Side-chain replacements in a minibinder against a folate pathway pyrophosphokinase

The site studied here mixes hydrocarbon side chains with acidic and basic ones and with stretches of loop backbone. A binder must cover the nonpolar parts without depriving the polar groups of partners. The target is 2-amino-4-hydroxy-6-hydroxymethyldihydropteridine pyrophosphokinase from Alphaproteobacteria, possibly a single domain of it, and the binder is a helical protein of 63 residues. Every structure and effect described here is computed, and none is measured.

Target sequence: MIIIAIGSNSISADYESSIEACEASIKMMLNQRITLVDKSSWYESVPVPISGQPNFINGVISINTNLKSYDLLLKLQAIETQMGRIRSIKNADRIIDLDLIAYNDEIIETDLLTLPHPRVVERAFVLLPISELIPEWRHPLTNLSINTMLERVKGQKIAKI

Starting binder sequence: GWKKDFKEAAKAMLSGKMPKKEAEKVVEKLFKKFMGEDDAIEFIRALEKLMYEYLRLQKRLAQ

Computed backbone of the complex, before any changes:
């Protein structure tokens, strides 16, 4: 399983909603020798405090590709940049986040790539969509089940759209 | 705290004698026992690092 997490909490001139931006990122991946296998529902969390800011929109996809894990990461970063993420600016506005969560059972810890993603166990907005899409998924390093990891983060507010 | 139980688990896991499935169960037991602790980020990082070091040890012992 190759799993990519998709997120957005801003709107640009090119997209009317965060969901539209997320869907556009998937289309851009298909132009990069990436085949979509399956896609979760979109999920939403409310900013705290409530202030009129856009909610966070999150989802996950599973994909097939002949790209190696690092080359896939570079493609994802290129799409983020094309969609308006500026990596050189601290707290820069970004339309889209694309995170490589897992590349099969690869365990990698380098300066440029960490697999499985180092924060997945902390994030209900990744784990809950994974639980929808791949309920039998186990963390490649710890072998923890998705349900076990979800128990730890069940206090995080998130809802399926 | 989790640190005392973690130290004991690490000693057992890194002894070179523990099979992988047993090591995975040790990690699961620690995770479930301490998942509600305030230092959750430090704990999770330590747990992942322990399993990573266990796997590196197993790889060396297999060579």
């Amino acid at each position: 399983m190759i799993i990519i997490a998709i997120g957005s909490n801003s709107i640009s001139a090119d997209y009317e909603s965060s969901i539209e931006a997320c869907e556009a990122s998937i289309k851009m991946m298909l132009n990069q020798r990436i085949t979509l296998v399956d896609k979760s529902s979109w999920y939403e969390s409310v900013p705290v405090p409530i202030s009129g800011q856009p909610n966070f929109i999150n989802g996950v996809i599973s994909i097939n590709t002949n790209l190696k894990s690092y080359d896939l990461l570079l493609k994802l970063q290129a799409i983020e940049t094309q969609m308006g993420r500026i990596r050189s600016i601290k707290n820069a506005d970004r339309i889209i986040d694309l995170d490589l969560i897992a590349y099969n059972d690869e365990i990698i810890e380098t300066d440029l790539l960490t697999l499985p993603h180092p924060r997945v166990v902390e994030r209900a907005f990744v784990l809950l969509p994974i639980s929808e899409l791949i309920p039998e998924w186990r963390h490649p390093l710890t072998n923890l089940s998705i349900n076990t990891m979800l128990e730890r983060v069940k206090g995080q507010k998130i809802a399926k759209i | 705290g989790w640190k005392k139980d973690f130290k004991e688990a690490a000693k057992a896991m890194l002894s070179g004698k523990m099979p992988k499935k047993e090591a995975e169960k040790v990690v699961e037991k620690l995770f479930k026992k301490f998942m509600g602790e305030d230092d959750a980020i430090e704990f999770i990082r330590a747990l992942e690092k322990l399993m990573y070091e266990y796997l590196r040890l197993q790889k060396r012992l297999a060579q």

Residues numbered above 100 belong to the target, and all others to the binder, which initially meets the site through its second and third helices and the loop between them. Each design is built from and compared with the reference, the best design up to that point.

With methionine 35 to glutamate and glycine 36 to phenylalanine, the predicted interface is better than that of the starting binder. Loop residue 35 gives up its contacts with Glu151 and Arg152, and Phe36 only grazes Arg152. Elsewhere, Ile44 shifts from Arg152 to Arg119, the Phe31 backbone gains a hydrogen bond to Arg152, and Glu48 gains one to the Arg119 backbone. The benefit may lie in these adjustments. Both replacements enter the reference.

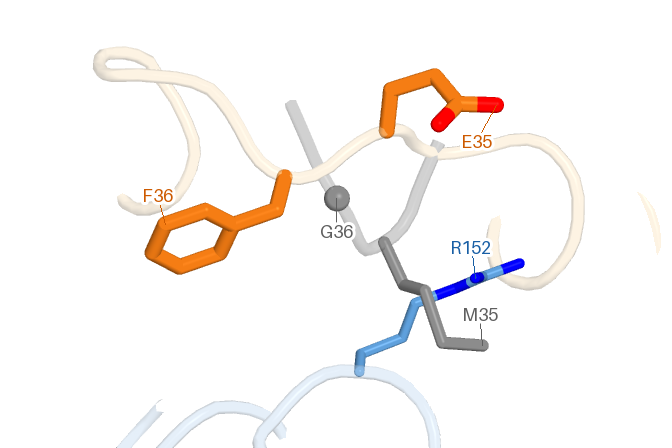
Methionine 35 to glutamate and glycine 36 to phenylalanine near Arg152, with old side chains in gray, new ones in orange and target residues in blue. Dashes in these pictures mark polar contacts in a single prediction; the description keeps to bonds found in a majority of the models.

Tyrosine 52 to leucine is modeled next with leucine 55 to alanine, and the pair appears to impair binding severely. In the third helix, Tyr52 lies against Ile107, Glu109 and Leu141 and hydrogen bonds to the Leu115 backbone, while Leu55 touches Ile107. The variant cannot be placed reliably, plausibly because both side chains shrink and neither can make that bond.

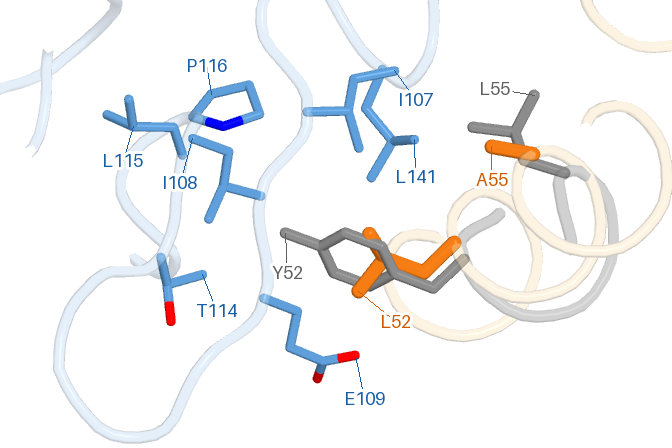
Tyrosine 52 to leucine and leucine 55 to alanine beside Ile107, Glu109, Leu115 and Leu141.

Aspartate 5 to glutamate with tyrosine 52 to arginine makes for a much worse predicted binder. Position 5, in the first helix, has no lasting target contact in either form. Arg52 keeps the tyrosine's contacts except Ile107. The Glu35 backbone gains a bond to Arg152, but the hydrogen bonds from Phe31 and Glu48 disappear, as does the contact between Ile44 and Arg119. These scattered losses may account for the decline.

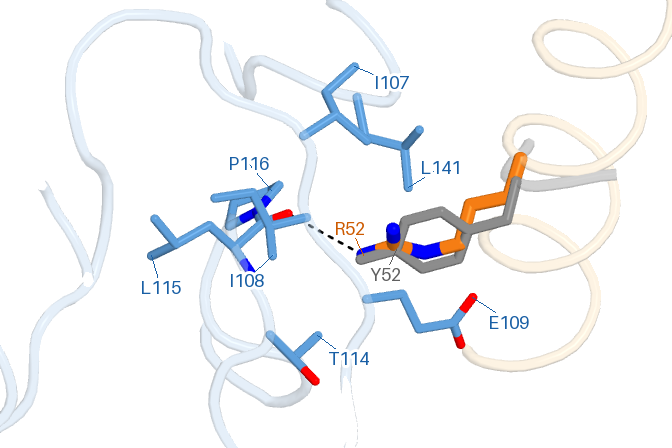
Tyrosine 52 to arginine beside Ile107, Glu109, Leu115 and Leu141.

For phenylalanine 34 to valine with phenylalanine 36 to methionine, the computed interface is about equal to that of the reference. Position 34 loses a backbone hydrogen bond to Arg152, while Met36 settles against that arginine and Glu48 adds a contact with Pro118. The changes may offset one another, and the reference stands.

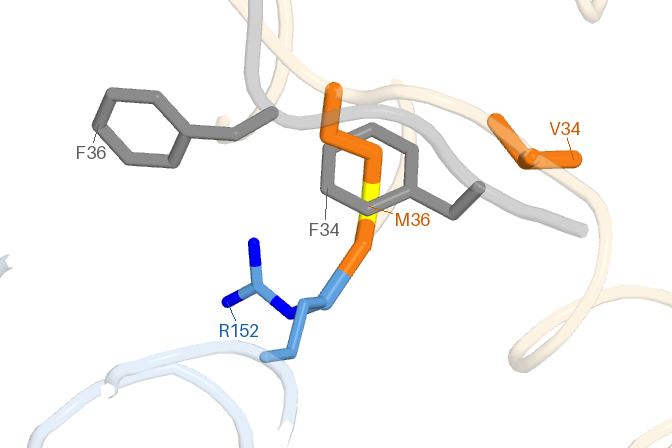
Phenylalanine 34 to valine and phenylalanine 36 to methionine near Arg152.

When glutamate 48 to glutamine and tyrosine 52 to aspartate are modeled together, binding appears greatly impaired. No dependable binding geometry emerges. Glu48, in the third helix, touches Leu141 and bonds to the Arg119 backbone, and glutamine preserves its size. Aspartate is far shorter than tyrosine and would put negative charge near Glu109, making it the likelier cause.

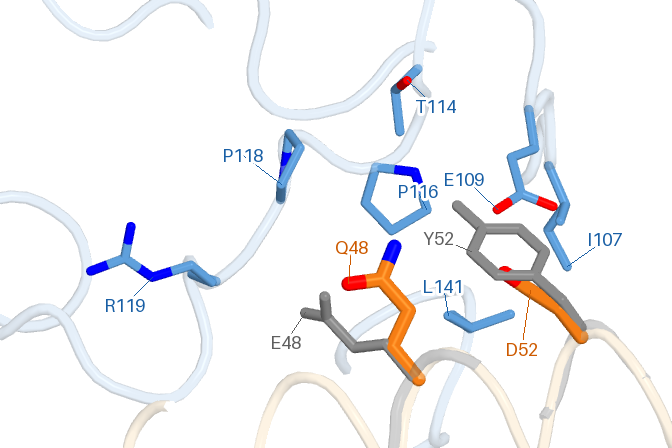
Glutamate 48 to glutamine and tyrosine 52 to aspartate, overlaid on the reference complex near Glu109, Arg119 and Leu141.

Phenylalanine 31 to isoleucine with glutamate 48 to threonine gives a far worse predicted binder, whose position on the target is uncertain. From the second helix, Phe31 spans Val121, Leu144, Thr148, Met149 and Arg152. Isoleucine is nonpolar but probably cannot fill the ring's space, and threonine may be too short to maintain the contacts of Glu48.

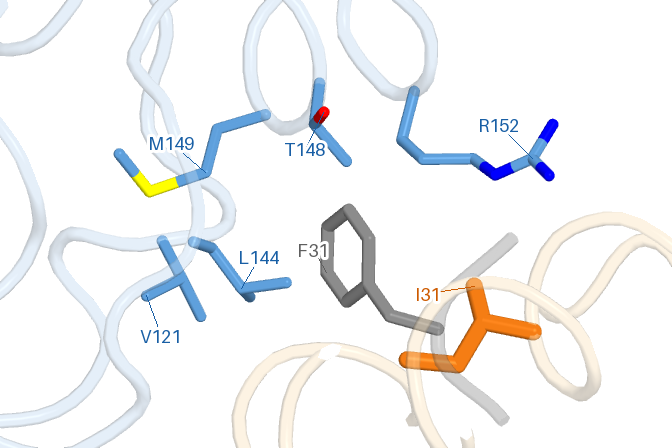
Phenylalanine 31 to isoleucine, overlaid on the reference complex among Val121, Leu144, Thr148, Met149 and Arg152.

The modeled interface with isoleucine 41 to asparagine and methionine 51 to valine is far worse than that of the reference, and has no well-defined arrangement. Ile41 only brushes Arg119 and Glu122, whereas Met51 rests on Leu141 and Thr142. Asparagine and valine both favor helices less than the residues they replace, so the third helix itself may suffer.

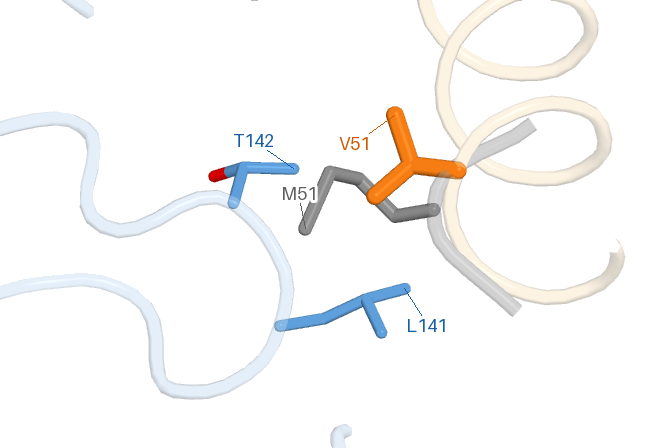
Methionine 51 to valine, overlaid on the reference complex beside Leu141 and Thr142.

Glutamate 28 to glutamine, modeled with tyrosine 52 to asparagine, appears to weaken binding sharply. The binder finds no convincing placement. Glutamine should be able to lie against Leu144 as Glu28 does, so suspicion falls on Asn52, which probably cannot reach the Leu115 backbone.

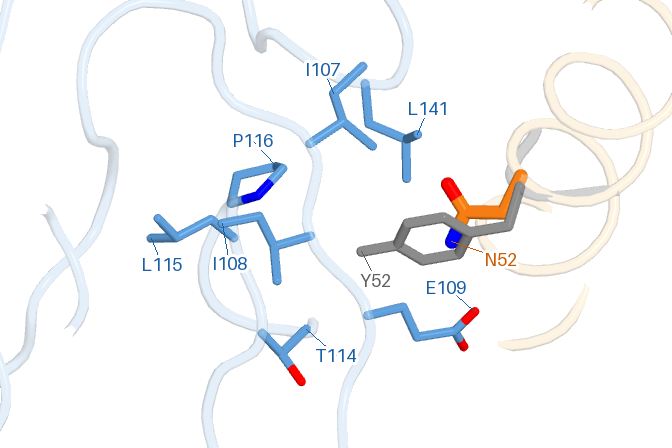
Tyrosine 52 to asparagine, overlaid on the reference complex near Ile107, Glu109 and Leu115.

Phenylalanine 31 to glutamine with methionine 51 to tyrosine is expected to make a much worse binder, again with no reliable complex. An amide would replace the ring in a largely nonpolar patch, and a rigid ring would replace the flexible chain against Leu141 and Thr142. Either could be responsible.

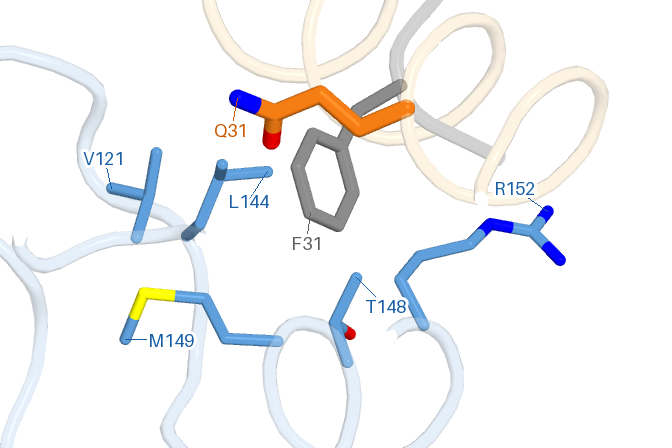
Phenylalanine 31 to glutamine, overlaid on the reference complex near Val121, Leu144 and Met149.

With aspartate 5 to glutamate and glutamate 35 to methionine, the predicted interface improves on that of the reference. Glu35 has no steady partner, but the restored methionine lies along Glu151 and Arg152 and bonds to the latter through its backbone. Ile44 returns to Arg152 from Arg119 and Glu122, and Arg45 forms a salt bridge with Glu122, although Phe31 loses its backbone bond. Because Glu5 stays off the interface, Met35 is the likelier contributor, though it is not tested alone. This design becomes the reference.

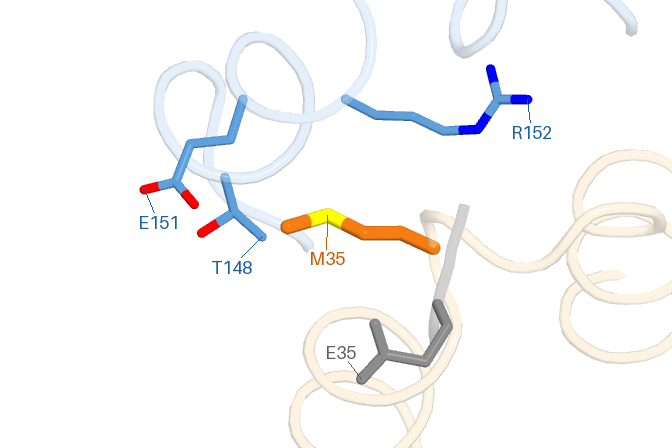
Glutamate 35 to methionine beside Thr148, Glu151 and Arg152.

In the model, lysine 32 to glutamine with phenylalanine 36 to glycine impairs binding. Gln32 retains the contact with Thr148, but glycine scarcely reaches Arg152, against which Phe36 now rests. Met35 moves from Glu151 to Glu122, Ile41 and Ile44 meet Arg119, Ile44 leaves Arg152, and the Arg45 salt bridge is lost. A bulky residue at 36 may help hold this edge in place.

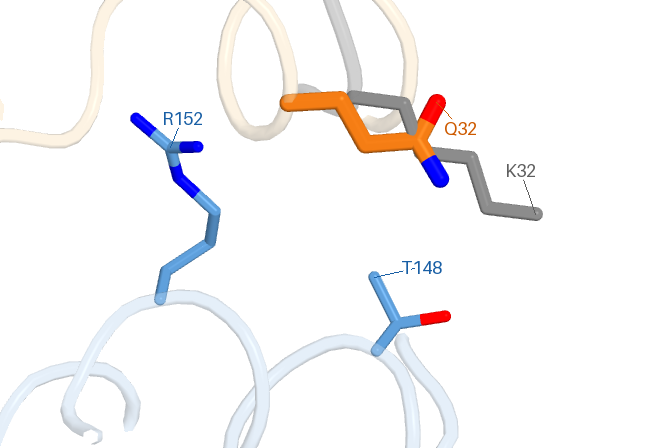
Lysine 32 to glutamine near Thr148 and Arg152.

Glutamate 24 to threonine with glutamate 48 to phenylalanine makes for a far worse computed binder. Thr24 still touches Asn143 but loses the hydrogen bond to it. Phe48 extends the contact with Leu141 to Val121, His139, Thr142 and Leu144. Wider contact is therefore no guarantee of benefit, and the ring may crowd a spot better suited to a polar group.

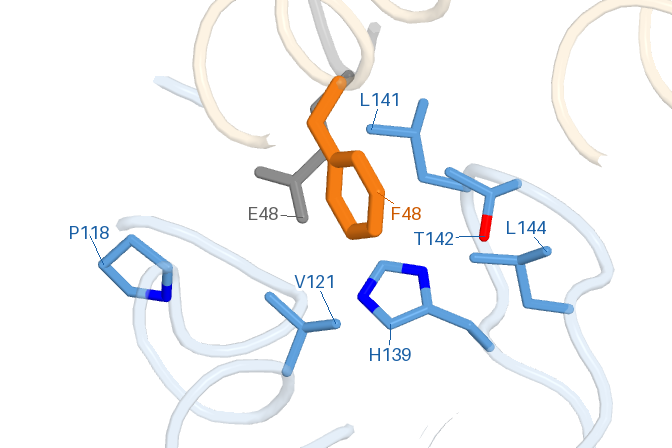
Glutamate 48 to phenylalanine among Val121, His139, Leu141, Thr142 and Leu144.

The predicted interface for methionine 35 to glutamine with phenylalanine 36 to lysine is far worse than that of the reference, and its geometry is unresolved. Both nonpolar residues that cover Arg152 become polar, and the lysine may also be repelled by the arginine.

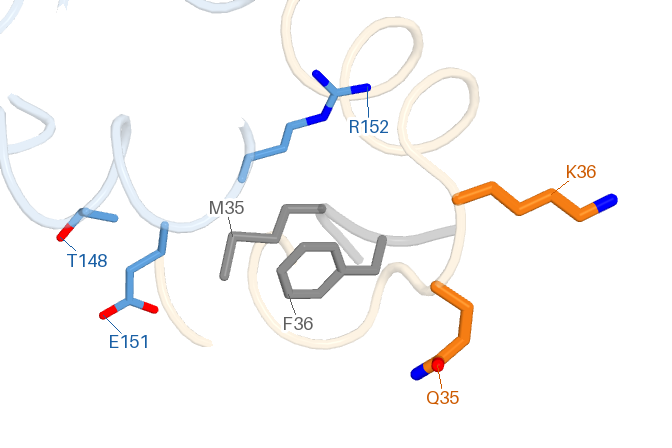
Methionine 35 to glutamine and phenylalanine 36 to lysine, overlaid on the reference complex near Glu151 and Arg152.

Modeling phenylalanine 31 to arginine with glutamate 48 to glutamine suggests a large loss of binding. No trustworthy complex results. The change beside Leu141 at position 48 is modest, whereas Arg31 would bring charge among Val121, Leu144 and Met149, close to Arg152.

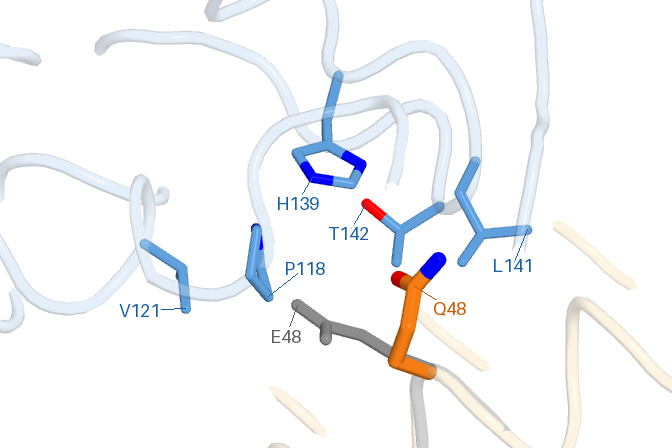
Glutamate 48 to glutamine, overlaid on the reference complex near Pro118 and Leu141.

Glutamate 48 to glutamine with tyrosine 52 to arginine makes for a better predicted binder. Gln48 keeps the contact with Leu141 and adds a hydrogen bond to the Pro118 backbone, plausibly because an amide can donate one where a carboxylate cannot. In this reference Tyr52 touches only Ile107 and Glu109. Arg52 lies against Glu109 and Leu141 and bonds to the backbones of Ile108 and Leu115. Each replacement appears in earlier designs that fare poorly, so the gain may depend on their pairing or on the restored Met35. Both are carried forward.

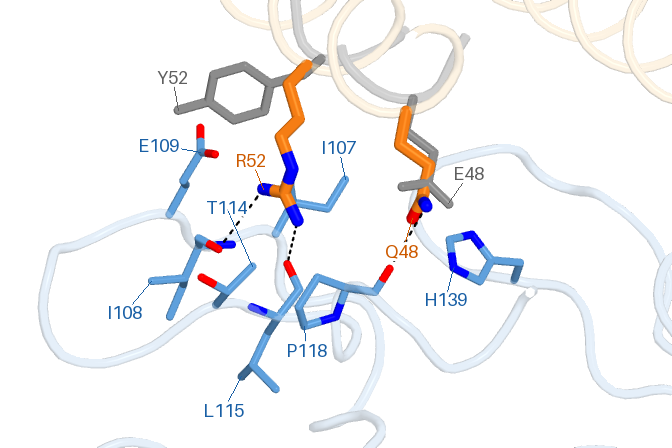
Glutamate 48 to glutamine and tyrosine 52 to arginine near Ile108, Glu109, Leu115 and Pro118.

With lysine 32 to histidine and methionine 51 to valine, the computed interface falls far below that of the reference. The two positions still touch Thr148 and Leu141, respectively, so the contacts do not explain the result.

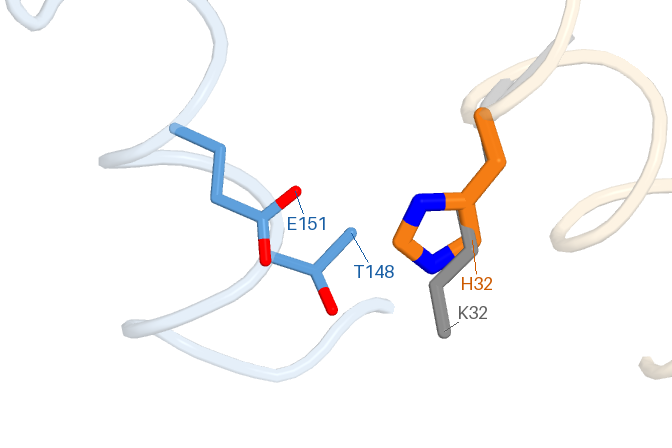
Lysine 32 to histidine beside Thr148 and Glu151.

Glutamate 28 to tryptophan, modeled with isoleucine 41 to asparagine, appears to impair binding heavily and leaves the binder's placement in doubt. Tryptophan may be too large for the space beside Leu144, while Asn41 removes a hydrocarbon side chain that lies against Glu122.

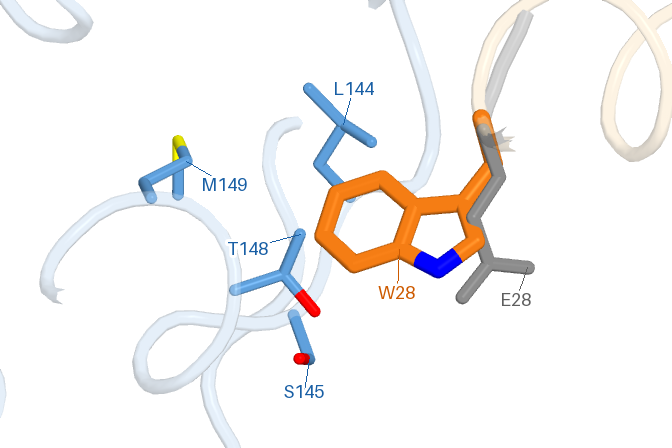
Glutamate 28 to tryptophan, overlaid on the reference complex near Leu144 and Thr148.

Lysine 32 to glutamate with arginine 52 to isoleucine yields a much worse predicted binder, with no credible bound arrangement. The isoleucine side chain cannot make the hydrogen bonds to Ile108 and Leu115, and the charge beside Thr148 is reversed, near the acidic Glu151.

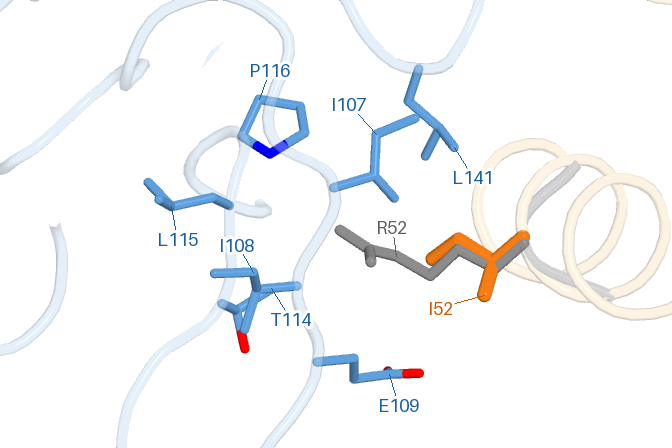
Arginine 52 to isoleucine, overlaid on the reference complex near Ile108, Glu109 and Leu115.

The best design overall carries aspartate 5 to glutamate, glycine 36 to phenylalanine, glutamate 48 to glutamine and tyrosine 52 to arginine. Its interface is predicted with confidence and is expected to be far better than that of the starting binder.

Final binder sequence: GWKKEFKEAAKAMLSGKMPKKEAEKVVEKLFKKFMFEDDAIEFIRALQKLMREYLRLQKRLAQ

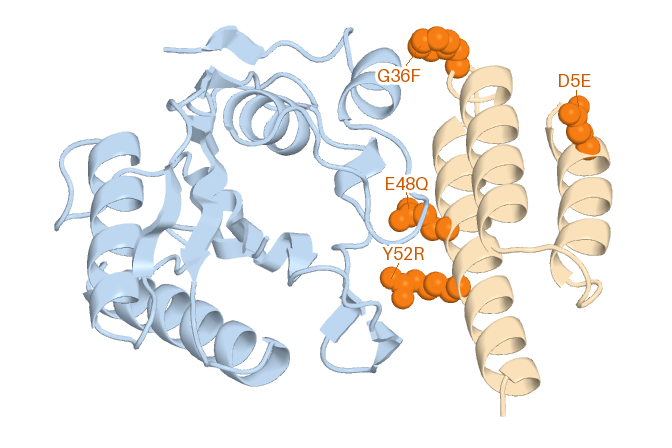
The final complex, with the target in pale blue, the binder in pale orange and the side chains that differ from the start as orange spheres.

Since every design changes two positions, the preferences of single positions are inferences. The predictions favor phenylalanine at 31 against Val121, Leu144, Thr148 and Met149, and large nonpolar residues at 35 and 36 over Glu151 and Arg152. Along the target's backbone they favor hydrogen bond donors with sufficient reach, namely Gln48 toward Pro118 together with Arg52 toward Ile108 and Leu115. The favored design also keeps Met51 on Leu141, Ile41 on Glu122 and Ile44 on Val121 and Arg152, with salt bridges from Arg45 to Glu122 and Arg56 to Glu109. The predictions disfavor designs that replace the ring at 31, make both 35 and 36 polar, or carry a short or purely aliphatic residue at 52, asparagine at 41, threonine or phenylalanine at 48, or valine or tyrosine at 51.